# A nanobody against a DUF2147 domain-containing protein

Let's begin with a nanobody and its target, a DUF2147 domain-containing protein from Methylovirgula sp. 4M-Z18. Every structure and binding change here is computed by a model, not measured.

The target: MHESGVRRMTRTAFLAAAMTIGFVGAAQAADISGLWLNDDRDAAIEISACGNALCGHIVWLKAPLDAAGKPAQDVNNPDAASRIRPLCGLQVIADLAPQSDGTWDNGHGYDPDSGKSYTLSAQLSGPDTLDLRGYVGMKLMGETETMTRAPKDLPRCKAGAK

The starting nanobody: QVQLVESGGGSVQAGGSLRLSCAASGSTERIIVMGWFRQAPGKEREGVAALDRSKGDYYYADSVKGRFTVSLDNAKNTVYLQMNSLKPEDTALYYCAALVGVPGGKPHRLRAIYWGQGTQVTVSA

Structure prediction before any mutation:
Amino acid sequence: MHESGVRRMTRTAFLAAAMTIGFVGAAQAADISGLWLNDDRDAAIEISACGNALCGHIVWLKAPLDAAGKPAQDVNNPDAASRIRPLCGLQVIADLAPQSDGTWDNGHGYDPDSGKSYTLSAQLSGPDTLDLRGYVGMKLMGETETMTRAPKDLPRCKAGAK
Amino acid sequence: QVQLVESGGGSVQAGGSLRLSCAASGSTERIIVMGWFRQAPGKEREGVAALDRSKGDYYYADSVKGRFTVSLDNAKNTVYLQMNSLKPEDTALYYCAALVGVPGGKPHRLRAIYWGQGTQVTVSA
Repeated sequence: MHESGVRRMTRTAFLAAAMTIGFVGAAQAADISGLWLNDDRDAAIEISACGNALCGHIVWLKAPLDAAGKPAQDVNNPDAASRIRPLCGLQVIADLAPQSDGTWDNGHGYDPDSGKSYTLSAQLSGPDTLDLRGYVGMKLMGETETMTRAPKDLPRCKAGAK
Repeated sequence: QVQLVESGGGSVQAGGSLRLSCAASGSTERIIVMGWFRQAPGKEREGVAALDRSKGDYYYADSVKGRFTVSLDNAKNTVYLQMNSLKPEDTALYYCAALVGVPGGKPHRLRAIYWGQGTQVTVSA
């Protein structure tokens, strides 16, 4: 009696599945990295890799100074100790994770104008347009802001301007 | 400024029904979305149902689909939650929420979610 070794077919399927995971994450992280101008055209953020997710920092402000002529600060933050943080360089996106459908979700967003935090999702709506949706608890309880690729010549927040 | 007042909570046996109401006052013209959240003891607040005033889009959590219906009376600035076929796991403090945006021809941005004080719903086995 031969042909008793045919029970090995199930083990080959495990090797094929492991090879596909590595490419999807890297490609999605590169798709929305870069410099983005908000829809009010008064701030730009830089989206970049941070671990397995994306982070975002303010890198340009139309009005970088307050009424007293000093660098604008995070004055509406609910944490009093944080209110002295400069807006220039402030992290406003954390943990924005790639999804299998080519979107990003489960991110943490912070809006210094309101001092409010929210859950963040993102989707490209064109090669140079990015829909950022901030929401609380459910996506309908949210609002979408369309970002555009920022001009290359925007003056960036300087390292010493912190 | 937006104020939200909930009513209609109470105790009911499993399989029963309740209708929650939430009346909004203040700067109600800036409300984009109205909806309902709930929080059971020791659990995180979760979204239940919501309705977009301008687009008519709505959302239901999977756990309530087919049993709960959200509706809006724009003239009264009042959102309702009709809760049918209630189960003990629906027991929670139910909060009305309103998303307020920037009005006019400017792009909308998330500014604030206003919350009511909540109304208790208790469903007995």

Numbering runs sequentially along each chain, with no antibody scheme. The binder gathers V33 in CDR1, framework F37, A50 and Y59 in CDR2, and L99 in CDR3 around a hydrophobic target loop carrying M138, L140 and M141. CDR3 also lies along the neighbouring strands: L110 meets target Y118 and G134, I113 meets V136, and R109 hydrogen-bonds to E143 through backbone.

Each round makes replacements in the best binder so far, the parent sequence, and is compared with it.

## Round 1: Y59E

Y59E renders the binder less potent in predicted binding. The glutamate still lies against target M138 and L140 and adds hydrogen bonds to the backbone of K139 and L140, but binder F37 loses M138. Those bonds probably fail to repay burying a charge where an aromatic ring used to sit. The parent sequence stays.

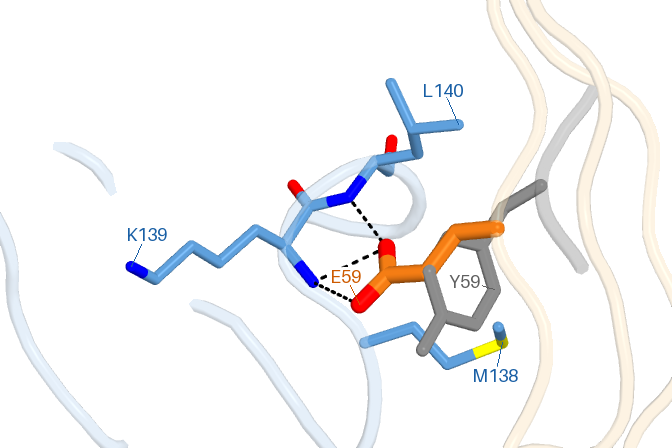
Y59E beside target M138, K139 and L140, with the old side chain gray, the new one orange and target residues blue. These views use one predicted model apiece and draw its polar contacts as dashes; the description keeps to bonds found in a majority of the models.

## Round 2: V33A + D52R + H108K

For V33A + D52R + H108K, predicted binding improves. In CDR2, D52 only grazed target L140; arginine rests on it, hydrogen-bonds to the L140 and G142 backbone, and forms a salt bridge with E143, despite the like charge of target R133 nearby. In CDR3, H108 hardly reached the target, whereas lysine pairs with D39. The smaller A33 eases off target L140 and M141, which binder A50 now contacts.

Positive charge plausibly suits this acidic surface, though we cannot divide the credit. All three replacements carry forward.

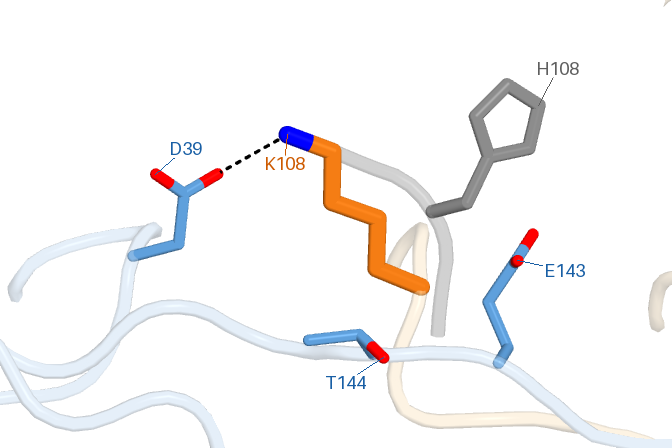
H108K with target D39, E143 and T144.

## Round 3: A33L + L110I + I113F

With A33L + L110I + I113F, predicted binding weakens sharply, and the model cannot place the binder reliably. In the parent sequence, A33 skims target L140 and M141, L110 lightly brushes Y118 and its neighbours, and I113 rests on V136. Extra bulk at 33 or 113 may not fit, but no replacement is isolated. We keep the parent sequence.

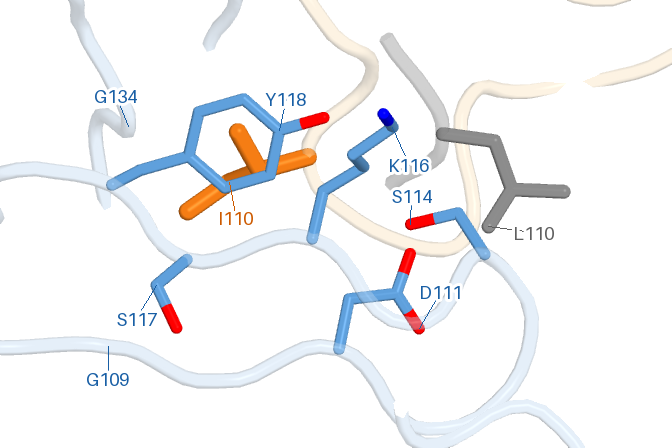
L110I laid onto the earlier design's pose, near target D111, S114, K116 and Y118.

## Round 4: Y59F + A97L + P107K

After Y59F + A97L + P107K, the binder is expected to hold the target more loosely. F59 keeps tyrosine's contacts with target M138 and L140. In CDR3, L97 presses on M141, which alanine scarcely reached, and K107 pairs with D39 where proline had no stable partner. Meanwhile, binder K106 loses its salt bridge to target D42, so the new lysine may merely trade one pairing for another. Nothing carries forward.

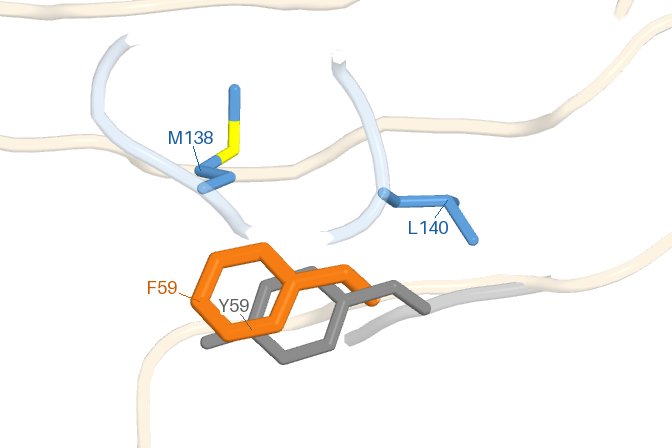
Y59F against target M138 and L140.

## Round 5: M34Y + I113V

M34Y + I113V makes the binder more potent in predicted binding. Position 34 in CDR1 only grazes target M141, before and after, and valine keeps isoleucine's contact with V136. Binder I32 newly meets target E143. The loops may settle differently, but the contacts do not really explain the gain. This becomes the parent sequence.

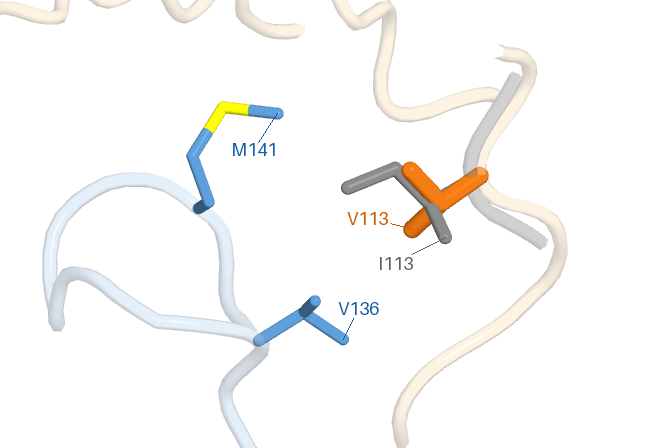
I113V with target V136 and M141.

## Round 6: R52Y + Y59F

For R52Y + Y59F, predicted binding deteriorates badly, with no trustworthy arrangement of the complex. Tyrosine cannot reproduce R52's salt bridge to target E143 and may also forfeit its backbone hydrogen bonds. That seems the likelier cause, since F59 kept its contacts with target M138 and L140 in round 4. Both are dropped.

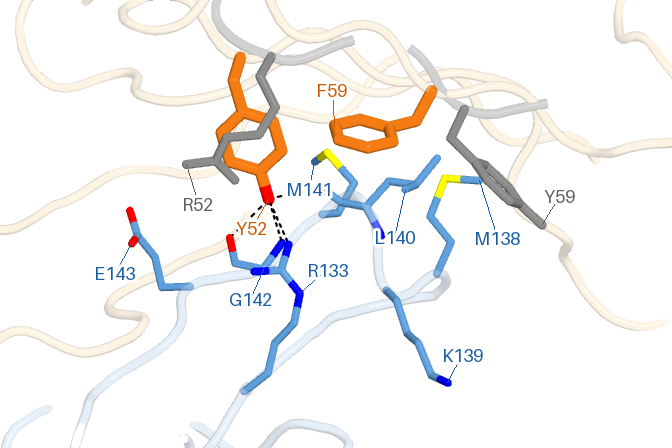
R52Y + Y59F around the target stretch from M138 to E143, with R133.

## Round 7: A33Y + Y58M

With A33Y + Y58M, predicted binding falls steeply, and again the binder has no convincing placement. A33 lay at the edge of target L140 and M141, while Y58 in CDR2 only brushed L140. Crowding at 33 would fit round 3, although losing the ring at 58 could contribute. The parent sequence stands.

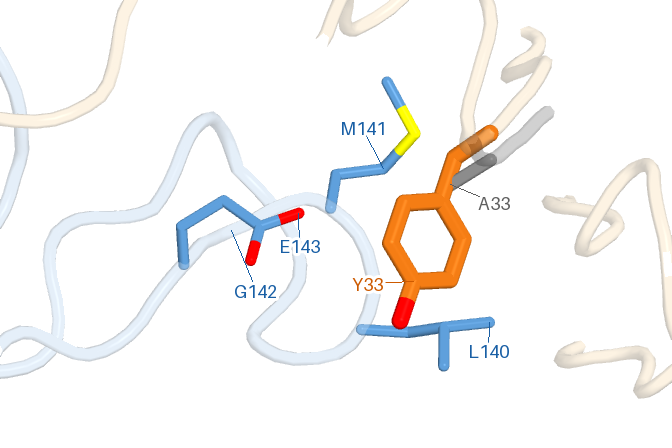
A33Y beside target L140, M141, G142 and E143.

## Round 8: G35I

After G35I, the modelled hold on the target is far looser, with no dependable pose. This CDR1 glycine only just meets target M138 and M141. Its lack of a side chain probably leaves room for those methionines, room that a branched isoleucine would take. We keep glycine.

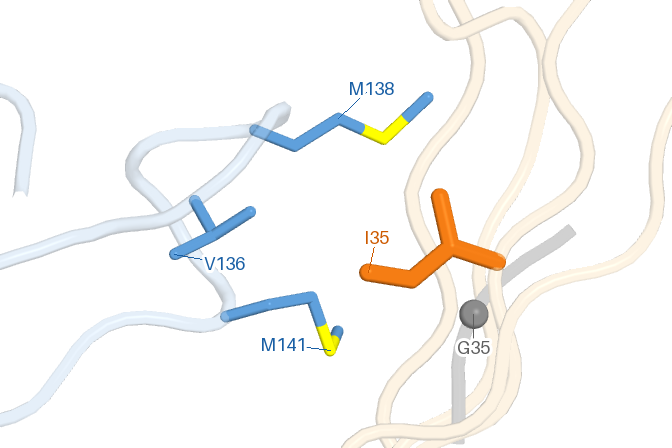
G35I near target V136, M138 and M141.

## Round 9: Y59K + R111Y + V113I

Y59K + R111Y + V113I leaves the binder far less potent in predicted binding. In CDR3, Y111 rests on target E143, which arginine hardly touched, and I113 keeps V136. But K59 retains only target L140, and binder F37 and A50 lose M138 too. As in round 1, a charge at 59 accompanies poorer packing around that methionine, making lysine the main suspect. None is kept.

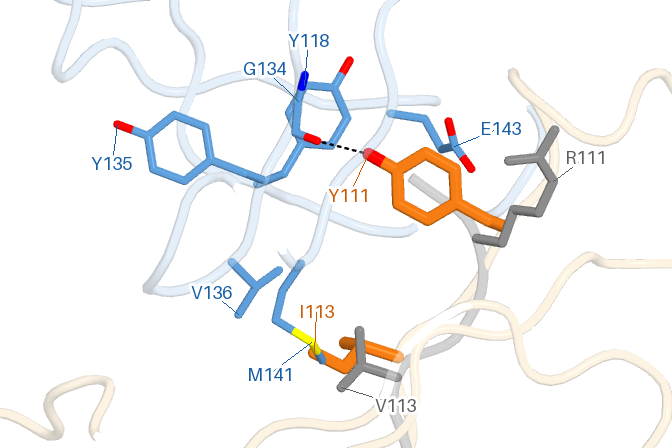
R111Y + V113I with target Y118, V136, M141 and E143.

## Round 10: A33M

For A33M, predicted binding deteriorates severely, and no reliable complex emerges. Here position 33 is isolated. Alanine's light touch on target L140 and M141 might suggest spare room, yet even a flexible methionine appears too large. The starting valine was accommodated, so the limit may lie near that size. Alanine stays.

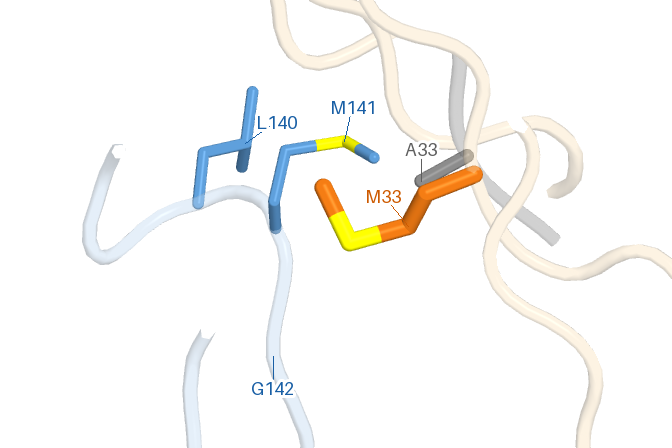
A33M next to target L140, M141 and G142.

## Round 11: Y34K + G35S + R111Y

With Y34K + G35S + R111Y, predicted binding weakens. K34 gives up tyrosine's faint contact with target M141, and Y111 merely brushes Y118 in place of K116 and E143. Serine presses on M141 more than glycine did, while binder A50 loses that contact. Even a small side chain at 35 may displace the methionine, though the other replacements cloud this reading. The parent sequence remains.

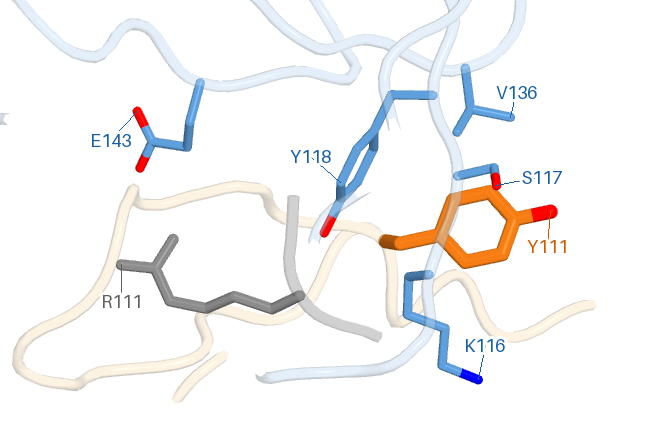
R111Y among target K116, Y118, V136 and E143.

## Round 12: A50W + L99Y

After A50W + L99Y, the binder is predicted to hold much more loosely, without a credible pose. A50 already fitted against target M138, L140 and M141, and L99 against M141 and G142. Large rings probably overfill the space this loop occupies, though either could be responsible. Both are discarded.

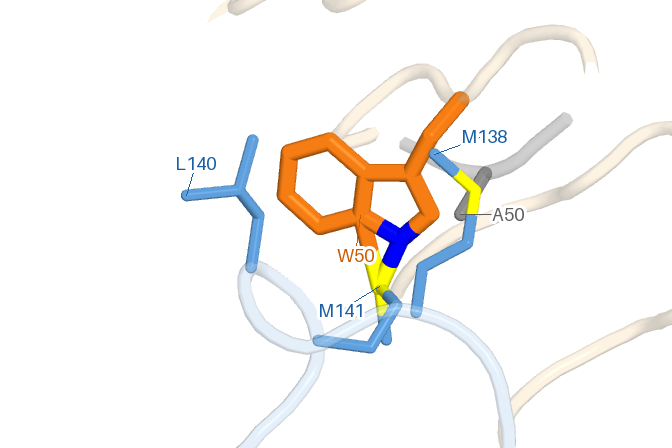
A50W against target M138, L140 and M141.

## Round 13: A97I + K108Y

A97I + K108Y renders the binder less potent in predicted binding. I97 makes fuller contact with target M141 than alanine did. Y108 hydrogen-bonds to target N38 and rests on E145, but gives up lysine's salt bridges to D39 and D40. Binder R109 also loses its pairing with target E145, and binder D57 leaves L140. Lost charge pairing is a plausible cost, although a larger residue at 97 also featured in round 4. We keep the parent sequence.

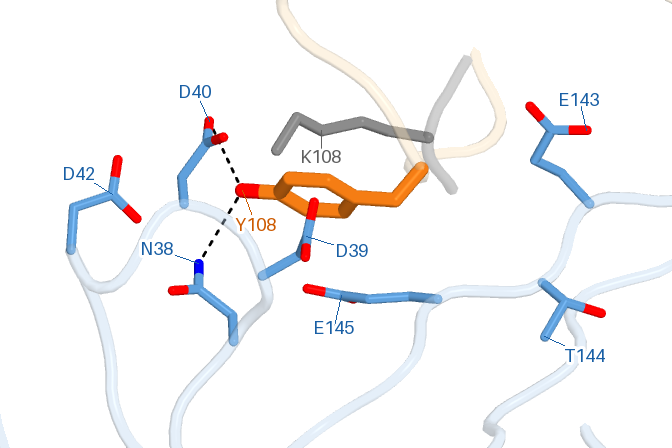
K108Y near target N38, D39, D40 and E145.

## Round 14: R111W

For R111W, predicted binding improves. Arginine only skimmed target K116 and E143; tryptophan spreads across Y118, G134, Y135, V136 and E143, and binder R109 gains a salt bridge to D40. The broad indole probably suits this strand surface, where target G134 leaves room for a flat ring. Tyrosine, tried only in combinations, never covered as much. W111 joins the parent sequence.

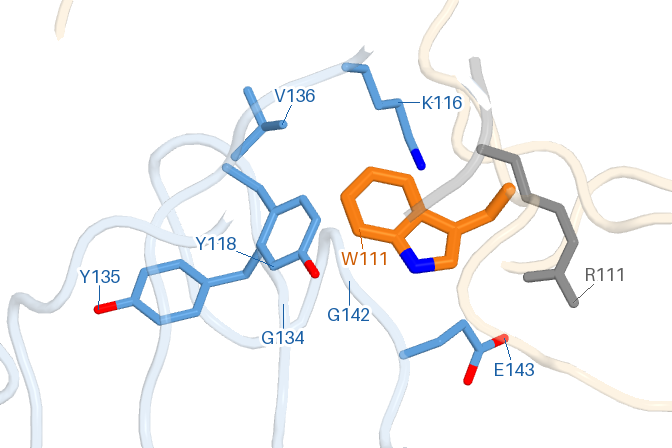
R111W over target Y118, G134, Y135, V136 and E143.

## Round 15: I32L + R53V

With I32L + R53V, predicted binding holds roughly steady. Leucine in CDR1 meets target E143 as isoleucine did, and position 53 in CDR2 has no lasting contact with either side chain. The interface seems indifferent to this pair, and the parent sequence is retained.

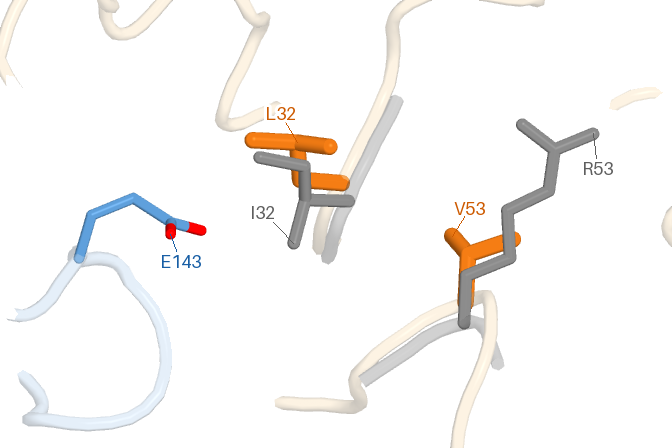
I32L + R53V with target E143.

## Round 16: Y34N + L99F + P107T

After Y34N + L99F + P107T, the expected hold on the target is looser. F99 adds target E143 to leucine's contacts with M141 and G142, while positions 34 and 107 remain marginal. However, binder F37 and A50 both lose M141, and R109 loses its bridge to D40. The ring may push the methionine away from its other partners, though it is not tested alone. None is kept.

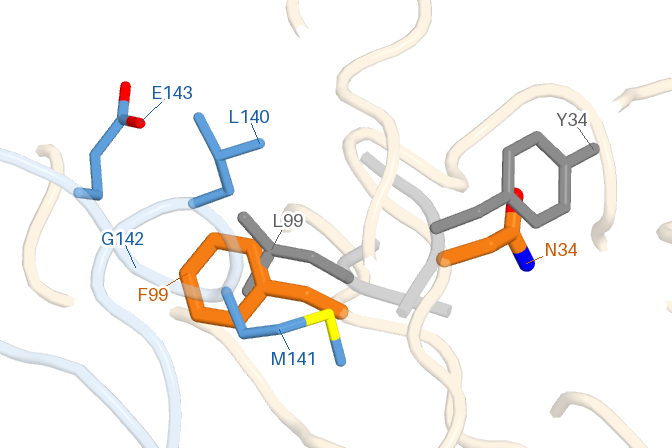
L99F and Y34N around target L140, M141, G142 and E143.

## What this target wants

The best design comes from round 14 and carries V33A + M34Y + D52R + H108K + R111W + I113V. Its predicted binding is far better than the start's, and its interface is modelled with confidence.

The final sequence: QVQLVESGGGSVQAGGSLRLSCAASGSTERIIAYGWFRQAPGKEREGVAALRRSKGDYYYADSVKGRFTVSLDNAKNTVYLQMNSLKPEDTALYYCAALVGVPGGKPKRLWAVYWGQGTQVTVSA

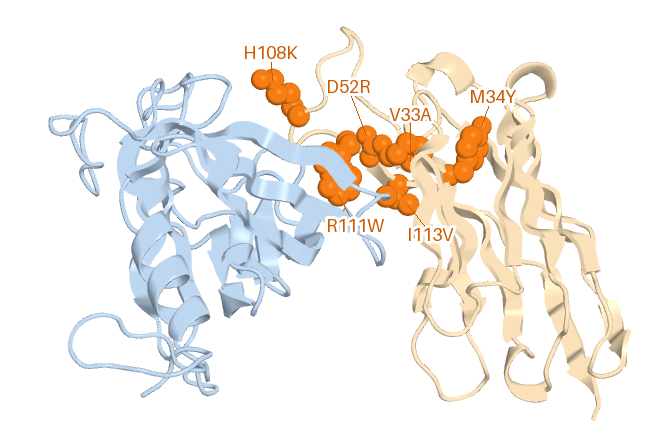
The final complex, with the target pale blue, the binder pale orange and side chains that differ from the start as orange spheres.

The predictions favor, first, a roomy hydrophobic cradle for target M138, L140 and M141. Binder F37, Y59 and L99 line it, while small residues at 33, 35 and 50 appear to leave the necessary space.

Second, they favor tryptophan at binder 111 across the target strands, the only gain traced to a single replacement. Beside it, binder V113 and framework W115 cover target V136.

Third, they favor positive side chains facing the target's acids. Binder R52 pairs with E143 and grips the loop's backbone, K106 pairs with D39, and R109 engages D40, D42, D111, D113 and E145. Lysine also appears preferable at 108, although it is not among the final model's main contacts.

The predictions argue against bulk at binder 33 and 35 and against charge at 59. More tentatively, avoid enlarging 50, 97 or 99, or removing the charge at 52 or 108. Above all, be wary of a new contact that costs the existing packing around the target's methionines.